# Mutating a nanobody against a YdhG-like protein

The target was a YdhG-like domain-containing protein from Cytophagia: MEEELFNQVRDTIISKHPEVTEGTMMSSPGIQLKGKNFAFFYKRSLTVRLGRDFEPESEGIHKYELLNPFKTKPPLKDWFVISYEEAEKWPMLAEIALNQMRSSK

The starting binder was a 126-residue nanobody (VHH): EVQLVESGGGLVQAGGSLRLFCAASGFTVSKGTMAWLRQAPGKRREWVADIFRSGFISYADSVKDRFTISRDNAKNTVSLQMNSLKPEDTAIYFCARFNYGALRKPYGPPGGAEYWGQGTQVTVSS

Computed backbone of the complex, before any changes:
């Protein structure tokens, strides 16, 4: 189940990192660092802020798309919608997104 | 038969170092996520470090910059180098194998490891 896995990923990363909390984004369950979302459950997928320099294929990820919250504009370049077909990578991708957020100052 | 065997624990003074080893049999350490967890007396088990299949590594904030996880594919082992040890690092340390995020269902209990070792005691005296 897609949402059950997302919840496991969320609960695990919160248990590992004291400043990580539950949140919401686009009316969906999310994961936050200091009130800023870096992941959320969207389109039955892990949607995660990996940054515009992230290359999914270098991690063997092929079932993904960029997040597009717009009707008539190009997608965001730093948020990735990662299919459940890539589910084994979801925990790692959440940690990468957290690291990116911590490193961006 | 799957086995994980931890070794290298012992008594050490605060500020000292230890290196823990985890020998795996029955599976290949590099083909999944390996982790170190620890349990102090009277406390719940807590995560210490992961090494994912890709080689990506994550640490608990409390041990970051002091501990280093690594794996040796030739020996099929995982190691934890622990430097600048503190009394609060005193715990039984466990090596674990996780199988996160299978397409239809994760392996093992929710949030739990698929396989665990017996643990090795680390005691840090002040």
């Amino acid at each position: 189940m897609e949402e059950e896995l997302f919840n496991q990923v969320r609960d695990t990363i919160i248990s590992k990192h004291p400043e990580v909390t539950e949140g919401t984004m686009m009316s969906s369950p999310g994961i936050q660092l200091k009130g800023k979302n870096f992941a959320f459950f969207y389109k039955r997928s892990l949607t995660v802020r990996l940054g515009r320099d992230f290359e999914p294929e270098s991690e063997g990820i092929h079932k993904y798309e960029l997040l597009n919250p717009f009707k008539t504009k190009p997608p965001l370049k730093d948020w990735f919608v990662i299919s459940y077909e890539e589910a084994e990578k979801w925990p790692m991708l959440a940690e990468i997104a957290l690291n990116q957020m911590r490193s961006s100052k | 038969e799957v086995q994980l065997v931890e070794s290298g624990g012992g008594l050490v003074q605060a500020g000292g170092s230890l290196r823990l080893f985890c020998a795996a049999s029955g599976f290949t350490v590099s083909k999944g996520t390996m982790a170190w967890l620890r349990q102090a007396p009277g406390k719940r088990r807590e995560w210490v470090a992961d090494i994912f299949r890709s080689g990506f590594i994550s640490y608990a904030d409390s041990v970051k910059d002091r501990f280093t996880i690594s794996r040796d594919n030739a020996k099929n082992t995982v190691s934890l180098q622990m430097n600048s040890l503190k009394p609060e690092d005193t715990a039984i340390y466990f090596c674990a194998r996780f199988n996160y995020g299978a397409l239809r269902k994760p392996y093992g209990p929710p949030g739990g490891a698929e396989y665990w070792g017996q643990g090795t005691q680390v005691t840090v005296s002040s």

The site was mostly helical. From the binder's CDR2, F52 and F56 together covered target P91, M92, E95 and I96, while S58 hydrogen-bonded to target E95 and D50 formed a salt bridge with target K16. In the framework, W47 lay against target K16 and H17, and D61 touched target P18 and paired with target R102. From CDR3, Y100 rested on target P91, and L103 made a backbone hydrogen bond to target Y84.

Nothing here was measured, and all structures and binding effects were computed. Residues are numbered sequentially along each chain, without an antibody scheme. Each mutant was made from the best design so far, called the parent.

## 1. S54→Y

The S54→Y mutant was predicted to bind more weakly than the parent. The CDR2 serine had only grazed target E59 and M92, and the mutant could not be placed reliably on the target. A ring may have been too bulky there, but no trustworthy contacts were available to confirm that. S54 stayed.

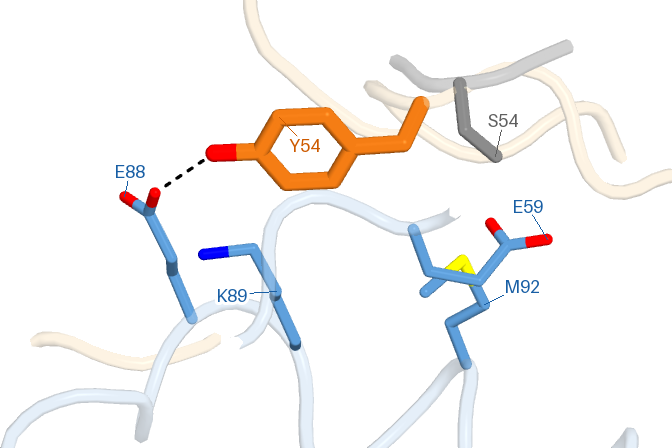
S54→Y near target E59, E88, K89 and M92, with the old side chain gray, the new one orange and target residues blue. Here and below, any dashes link polar atoms that lie close in one sampled model; only those that persist from model to model count as bonds in the text.

## 2. S58→H

With S58→H applied, predicted binding went down sharply. The serine had sat against target E95 and hydrogen-bonded to it, whereas the histidine mutant had no dependable pose. A small hydroxyl suits a nearby carboxylate, and an imidazole probably could not reproduce that geometry in the same space. The parent was kept.

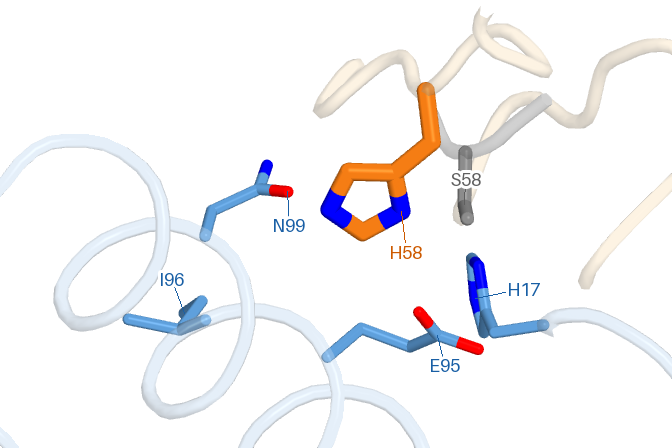
S58→H with target H17, E95, I96 and N99.

## 3. G101→F/L103→N

When G101→F/L103→N was introduced, modelled binding improved. In CDR3, G101 had scarcely reached target L5 and A87, but phenylalanine packed against both and against target E88. N103 held no lasting contact, so the backbone hydrogen bond to target Y84 was lost. The pose shifted, and binder Y100 picked up target T12. Added burial could explain the gain, although neither mutation was tested alone. Both were carried forward in the new parent.

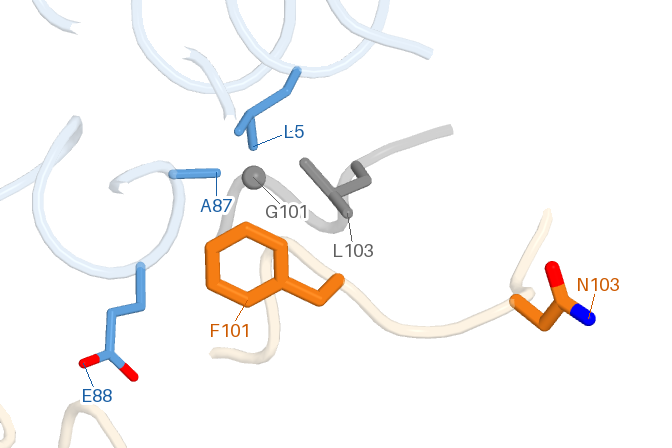
G101→F/L103→N near target L5, A87 and E88, with the old binder superimposed on the new pose.

## 4. S58→T/F101→G

As for S58→T/F101→G, it was predicted to bind about as well as the parent. T58 leaned on target E95 without serine's hydrogen bond, G101 only brushed target L5, Y84 and A87, and the binder moved. The ring's packing was thus lost at no evident net cost. Either threonine compensated, or F101 mattered less than its contacts suggested. The parent retained S58 and F101.

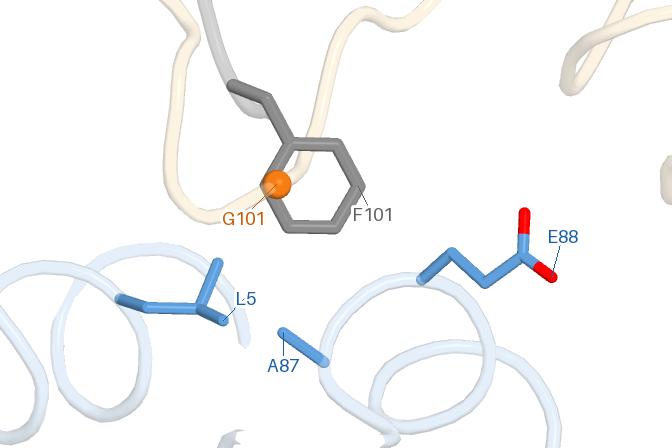
The F101→G mutation beside target L5, A87 and E88.

## 5. F98→K

Relative to the parent, F98→K seemed to disfavor complex formation in the model. This CDR3 phenylalanine had made only marginal contact with target T12. Lysine put a positive charge close to target K16, the partner of binder D50, so repulsion was a plausible cause. The mutation was dropped.

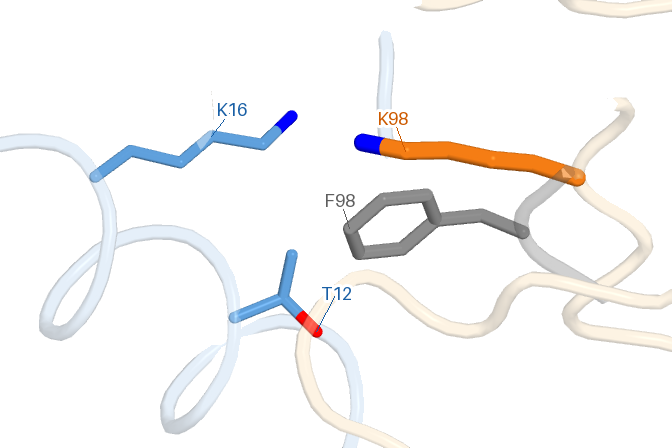
F98→K with target T12 and K16.

## 6. F101→L

The F101→L mutant was computed to bind about as strongly as the parent. Leucine kept the packing on target A87 but gave up L5 and E88. Elsewhere, binder S58 settled against target E95, and binder D61 gained a hydrogen bond to target H17 and contact with target P18. Those gains may have offset the smaller side chain, and an aromatic ring did not appear essential here. F101 remained in the parent.

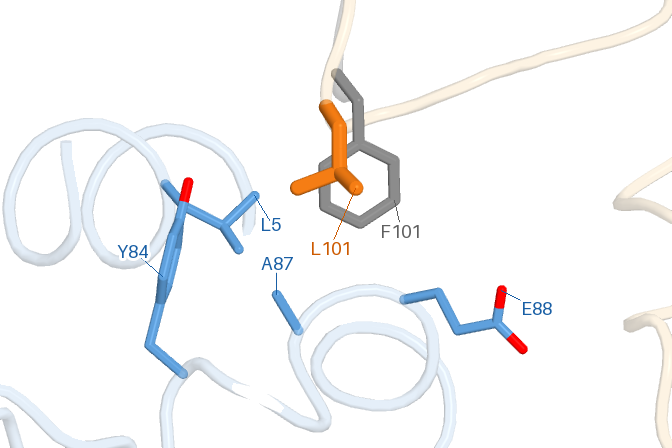
F101→L among target L5, Y84, A87 and E88.

## 7. F56→Y

Applying F56→Y made predicted binding go up. Both rings lay across target M92, E95 and I96, so the contacts did not explain the improvement. Tyrosine preserves an aromatic face for the methionine and isoleucine while adding a hydroxyl, which might have suited the polar edge of this patch. This mutant became the parent.

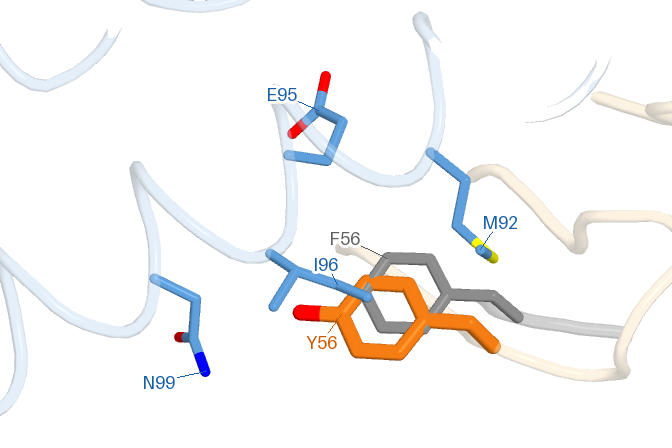
F56→Y against target M92, E95, I96 and N99.

## 8. N99→T/Y100→H

Once N99→T/Y100→H was introduced, modelled binding weakened greatly. Binder position 99 had no persistent target contact with either side chain. Y100 had spanned target Q8, T12 and P91, whereas histidine lay against target E88 in a shifted pose. Losing the larger ring's bridge between helices was the likelier cause, though T99 could also have altered the shape of CDR3. Neither was kept.

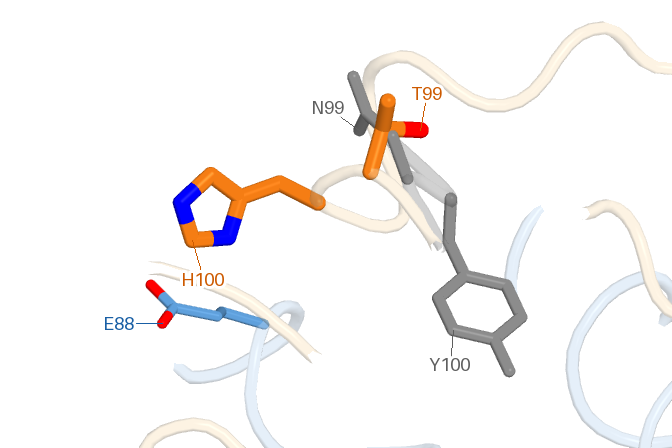
N99→T/Y100→H near target E88, with the old binder overlaid on the new pose.

## 9. Y56→M/S58→Y

The Y56→M/S58→Y mutant came out with far worse predicted binding. In the parent, Y56 covered target M92, E95 and I96, and S58 hydrogen-bonded to that same glutamate. The mutant gave no reliable arrangement to inspect. A large ring at binder position 58 recalled S58→H, but its effect could not be separated from the loss of the ring at 56. The parent stood.

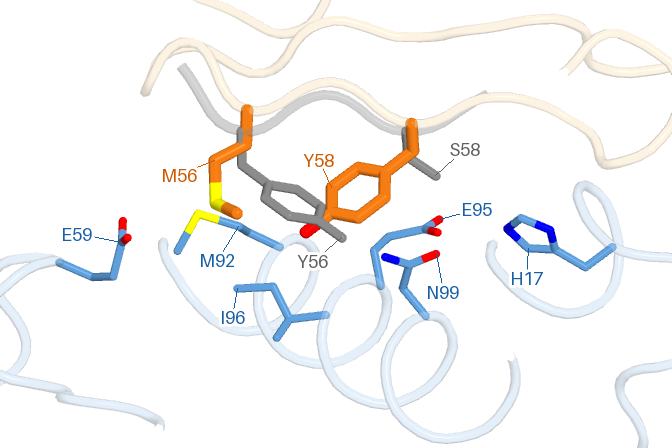
Y56→M/S58→Y with target H17, E59, M92, E95, I96 and N99.

## 10. N103→K/G112→P

Compared with the parent, N103→K/G112→P was predicted to favor complex formation. Lysine, like asparagine before it, found no stable partner on the target. Farther along CDR3, proline packed against target T12, which glycine had hardly touched. Proline also restricts the backbone and may have steadied the loop, while a longer-range electrostatic contribution from lysine remained possible. The pair was carried forward together.

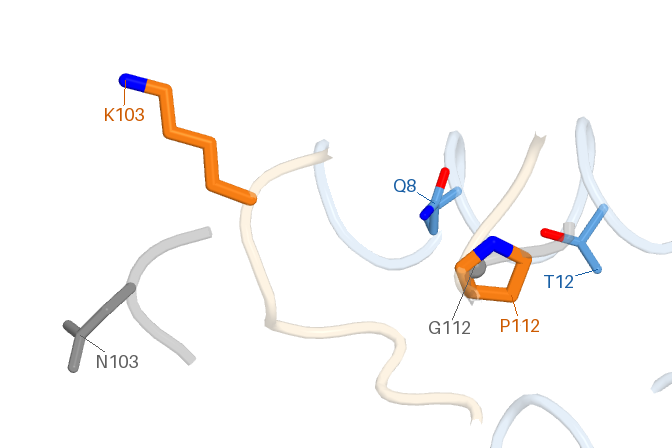
N103→K/G112→P with target Q8 and T12.

## 11. Y56→F/Y100→G

The Y56→F/Y100→G mutant was predicted to bind much more weakly than the parent. F56 still covered target M92, E95 and I96, but G100 retained none of tyrosine's packing on target Q8, V9, T12 and P91. As the pose moved, binder F101 lost target A87 and E88, and binder P112 lost target T12. That spread suggested that Y100 supported the surrounding CDR3 contacts, although reversing F56→Y probably cost something too. Both tyrosines stayed.

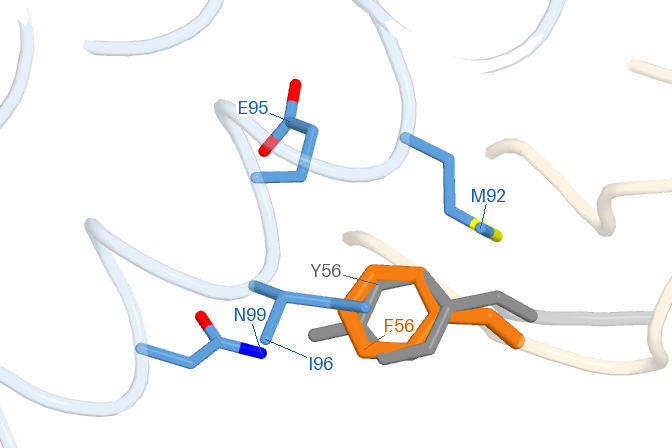
The Y56→F mutation beside target M92, E95, I96 and N99.

## 12. R53→Y/Y56→M

With R53→Y/Y56→M applied, computed binding fell steeply. Binder R53 had only skimmed target E88, and tyrosine now rested on target M92. M56 kept the ring's partners, target M92, E95 and I96, and binder S58 added packing on target E95. These contacts gave no clear reason for the fall. Flexible methionine may have been a poor substitute for a flat ring, but it was never tested alone. The parent was unchanged.

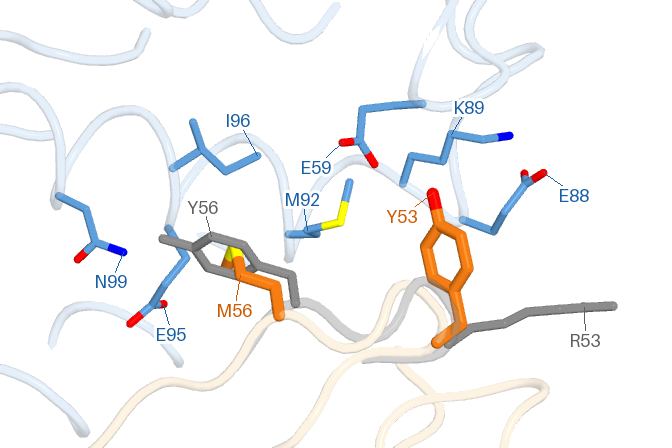
R53→Y/Y56→M with target residues including E88, M92, E95 and I96.

## 13. S54→E/S58→D

Introducing S54→E/S58→D weakened predicted binding severely. Binder E54 formed a salt bridge with target K89 and packed against target M92, and binder Y56 gained a hydrogen bond to target N99. D58 hydrogen-bonded to target H17, but set a carboxylate beside target E95, serine's former partner. Like charges also met where binder R53 approached target K89 and binder D61 approached target E19. Repulsion plausibly outweighed the new bonds, and the mutant was discarded.

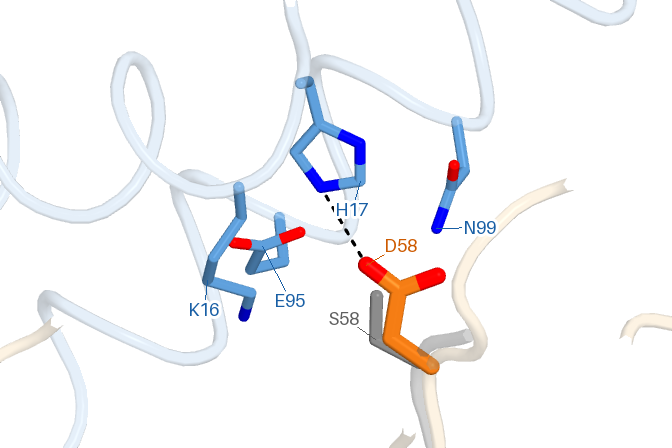
The S58→D mutation among target K16, H17, E95 and N99.

## 14. D50→S

In the case of D50→S, the prediction was for much worse binding. The aspartate had formed the salt bridge with target K16, and without it no convincing pose emerged. Serine is shorter and uncharged, so this single mutation suggested that the charge pair helped anchor the nanobody. D50 was retained.

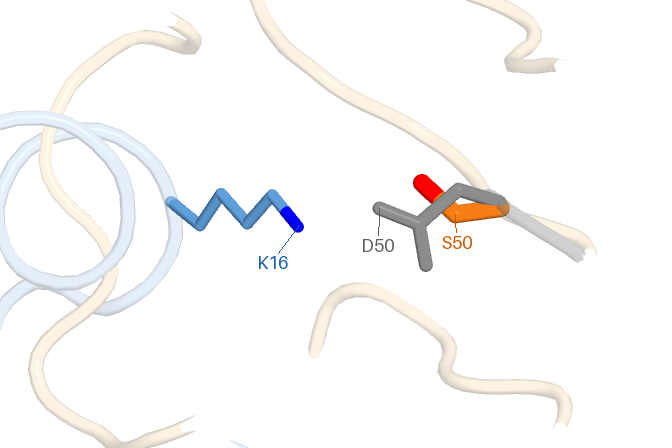
D50→S beside target K16, with the mutant superimposed on the parent's pose.

## 15. Y56→R/G111→R

Relative to the parent, Y56→R/G111→R appeared to strongly disfavor the modelled complex. R56 paired with target E59 and still touched target M92 and I96. R111 found no lasting contact, where glycine had grazed target Q8. The binder shifted, bringing its R44 onto target P18 and its F98 onto target T12 and K16.

In exchange, binder F52 left target P91, binder S58 lost its hydrogen bond to target E95, and binder D61 lost its salt bridge to target R102. The new contacts apparently did not repay those losses, though neither arginine could be blamed individually. The parent was kept.

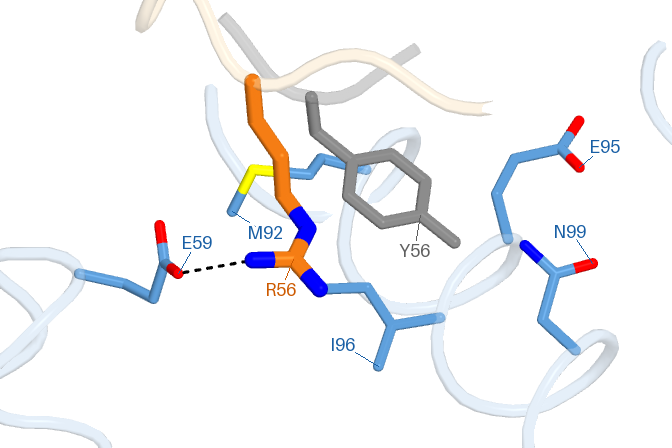
The Y56→R mutation with target E59, M92, E95, I96 and N99.

## 16. Y56→F/F101→L

The Y56→F/F101→L mutant was computed to bind more weakly than the parent and was not adopted. F56 kept the same target neighbors, but L101 made only glancing contact with target A87 and E88 and none with L5. Binder Y100 also lost target Q8. Since F101→L had been neutral and F56→Y favorable in an earlier parent, the missing hydroxyl was a reasonable suspect. The loss was milder than with Y56→F/Y100→G, supporting a larger role for Y100.

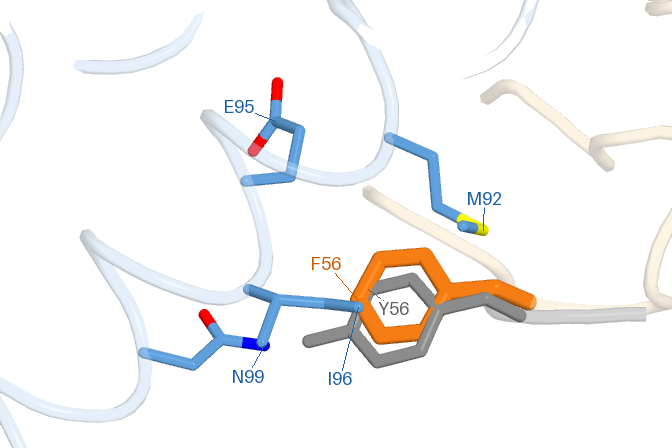
The Y56→F mutation against target M92, E95, I96 and N99.

## The best design and what the target wants

The best design was mutant 10, which differed from the start by F56→Y/G101→F/L103→K/G112→P. It had a confidently modelled interface and was predicted to bind far better than the starting nanobody.

Its sequence was: EVQLVESGGGLVQAGGSLRLFCAASGFTVSKGTMAWLRQAPGKRREWVADIFRSGYISYADSVKDRFTISRDNAKNTVSLQMNSLKPEDTAIYFCARFNYFAKRKPYGPPGPAEYWGQGTQVTVSS

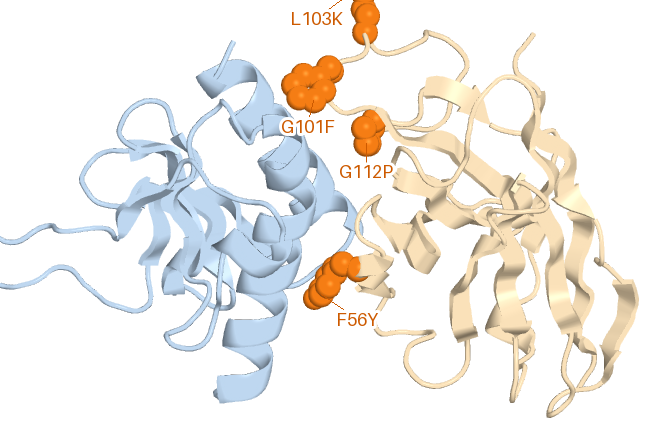
The whole final complex, with the target pale blue, the binder pale orange and side chains that differ from the start as orange spheres.

The predictions favored aromatic packing across the target's helices. In the binder's CDR2, F52 and Y56 covered the patch formed by target P91, M92, E95 and I96, with tyrosine preferred over phenylalanine at 56. In CDR3, Y100 reached from target Q8, V9 and T12 across to P91. Binder position 101 was more forgiving, with phenylalanine covering target L5, A87 and E88 but leucine tolerated as a single change. Binder P112 added contact with target T12, although its benefit was seen only together with K103.

Around that packing, the predictions favored matched polar partners, particularly an acidic D50 for target K16 and a small hydroxyl side chain at binder position 58 for target E95. Framework W47, against target K16 and H17, and framework D61, paired with target R102, completed the interface but were never varied.

The changes to avoid, by these predictions, were removing the charge of binder D50, putting a ring at binder position 54 or 58, and placing like charge near target K16 or E95. Every mutant that replaced binder Y100 or removed the ring at 56 also fared far worse, though each carried a second mutation. New salt bridges did not rescue designs that disturbed these central contacts.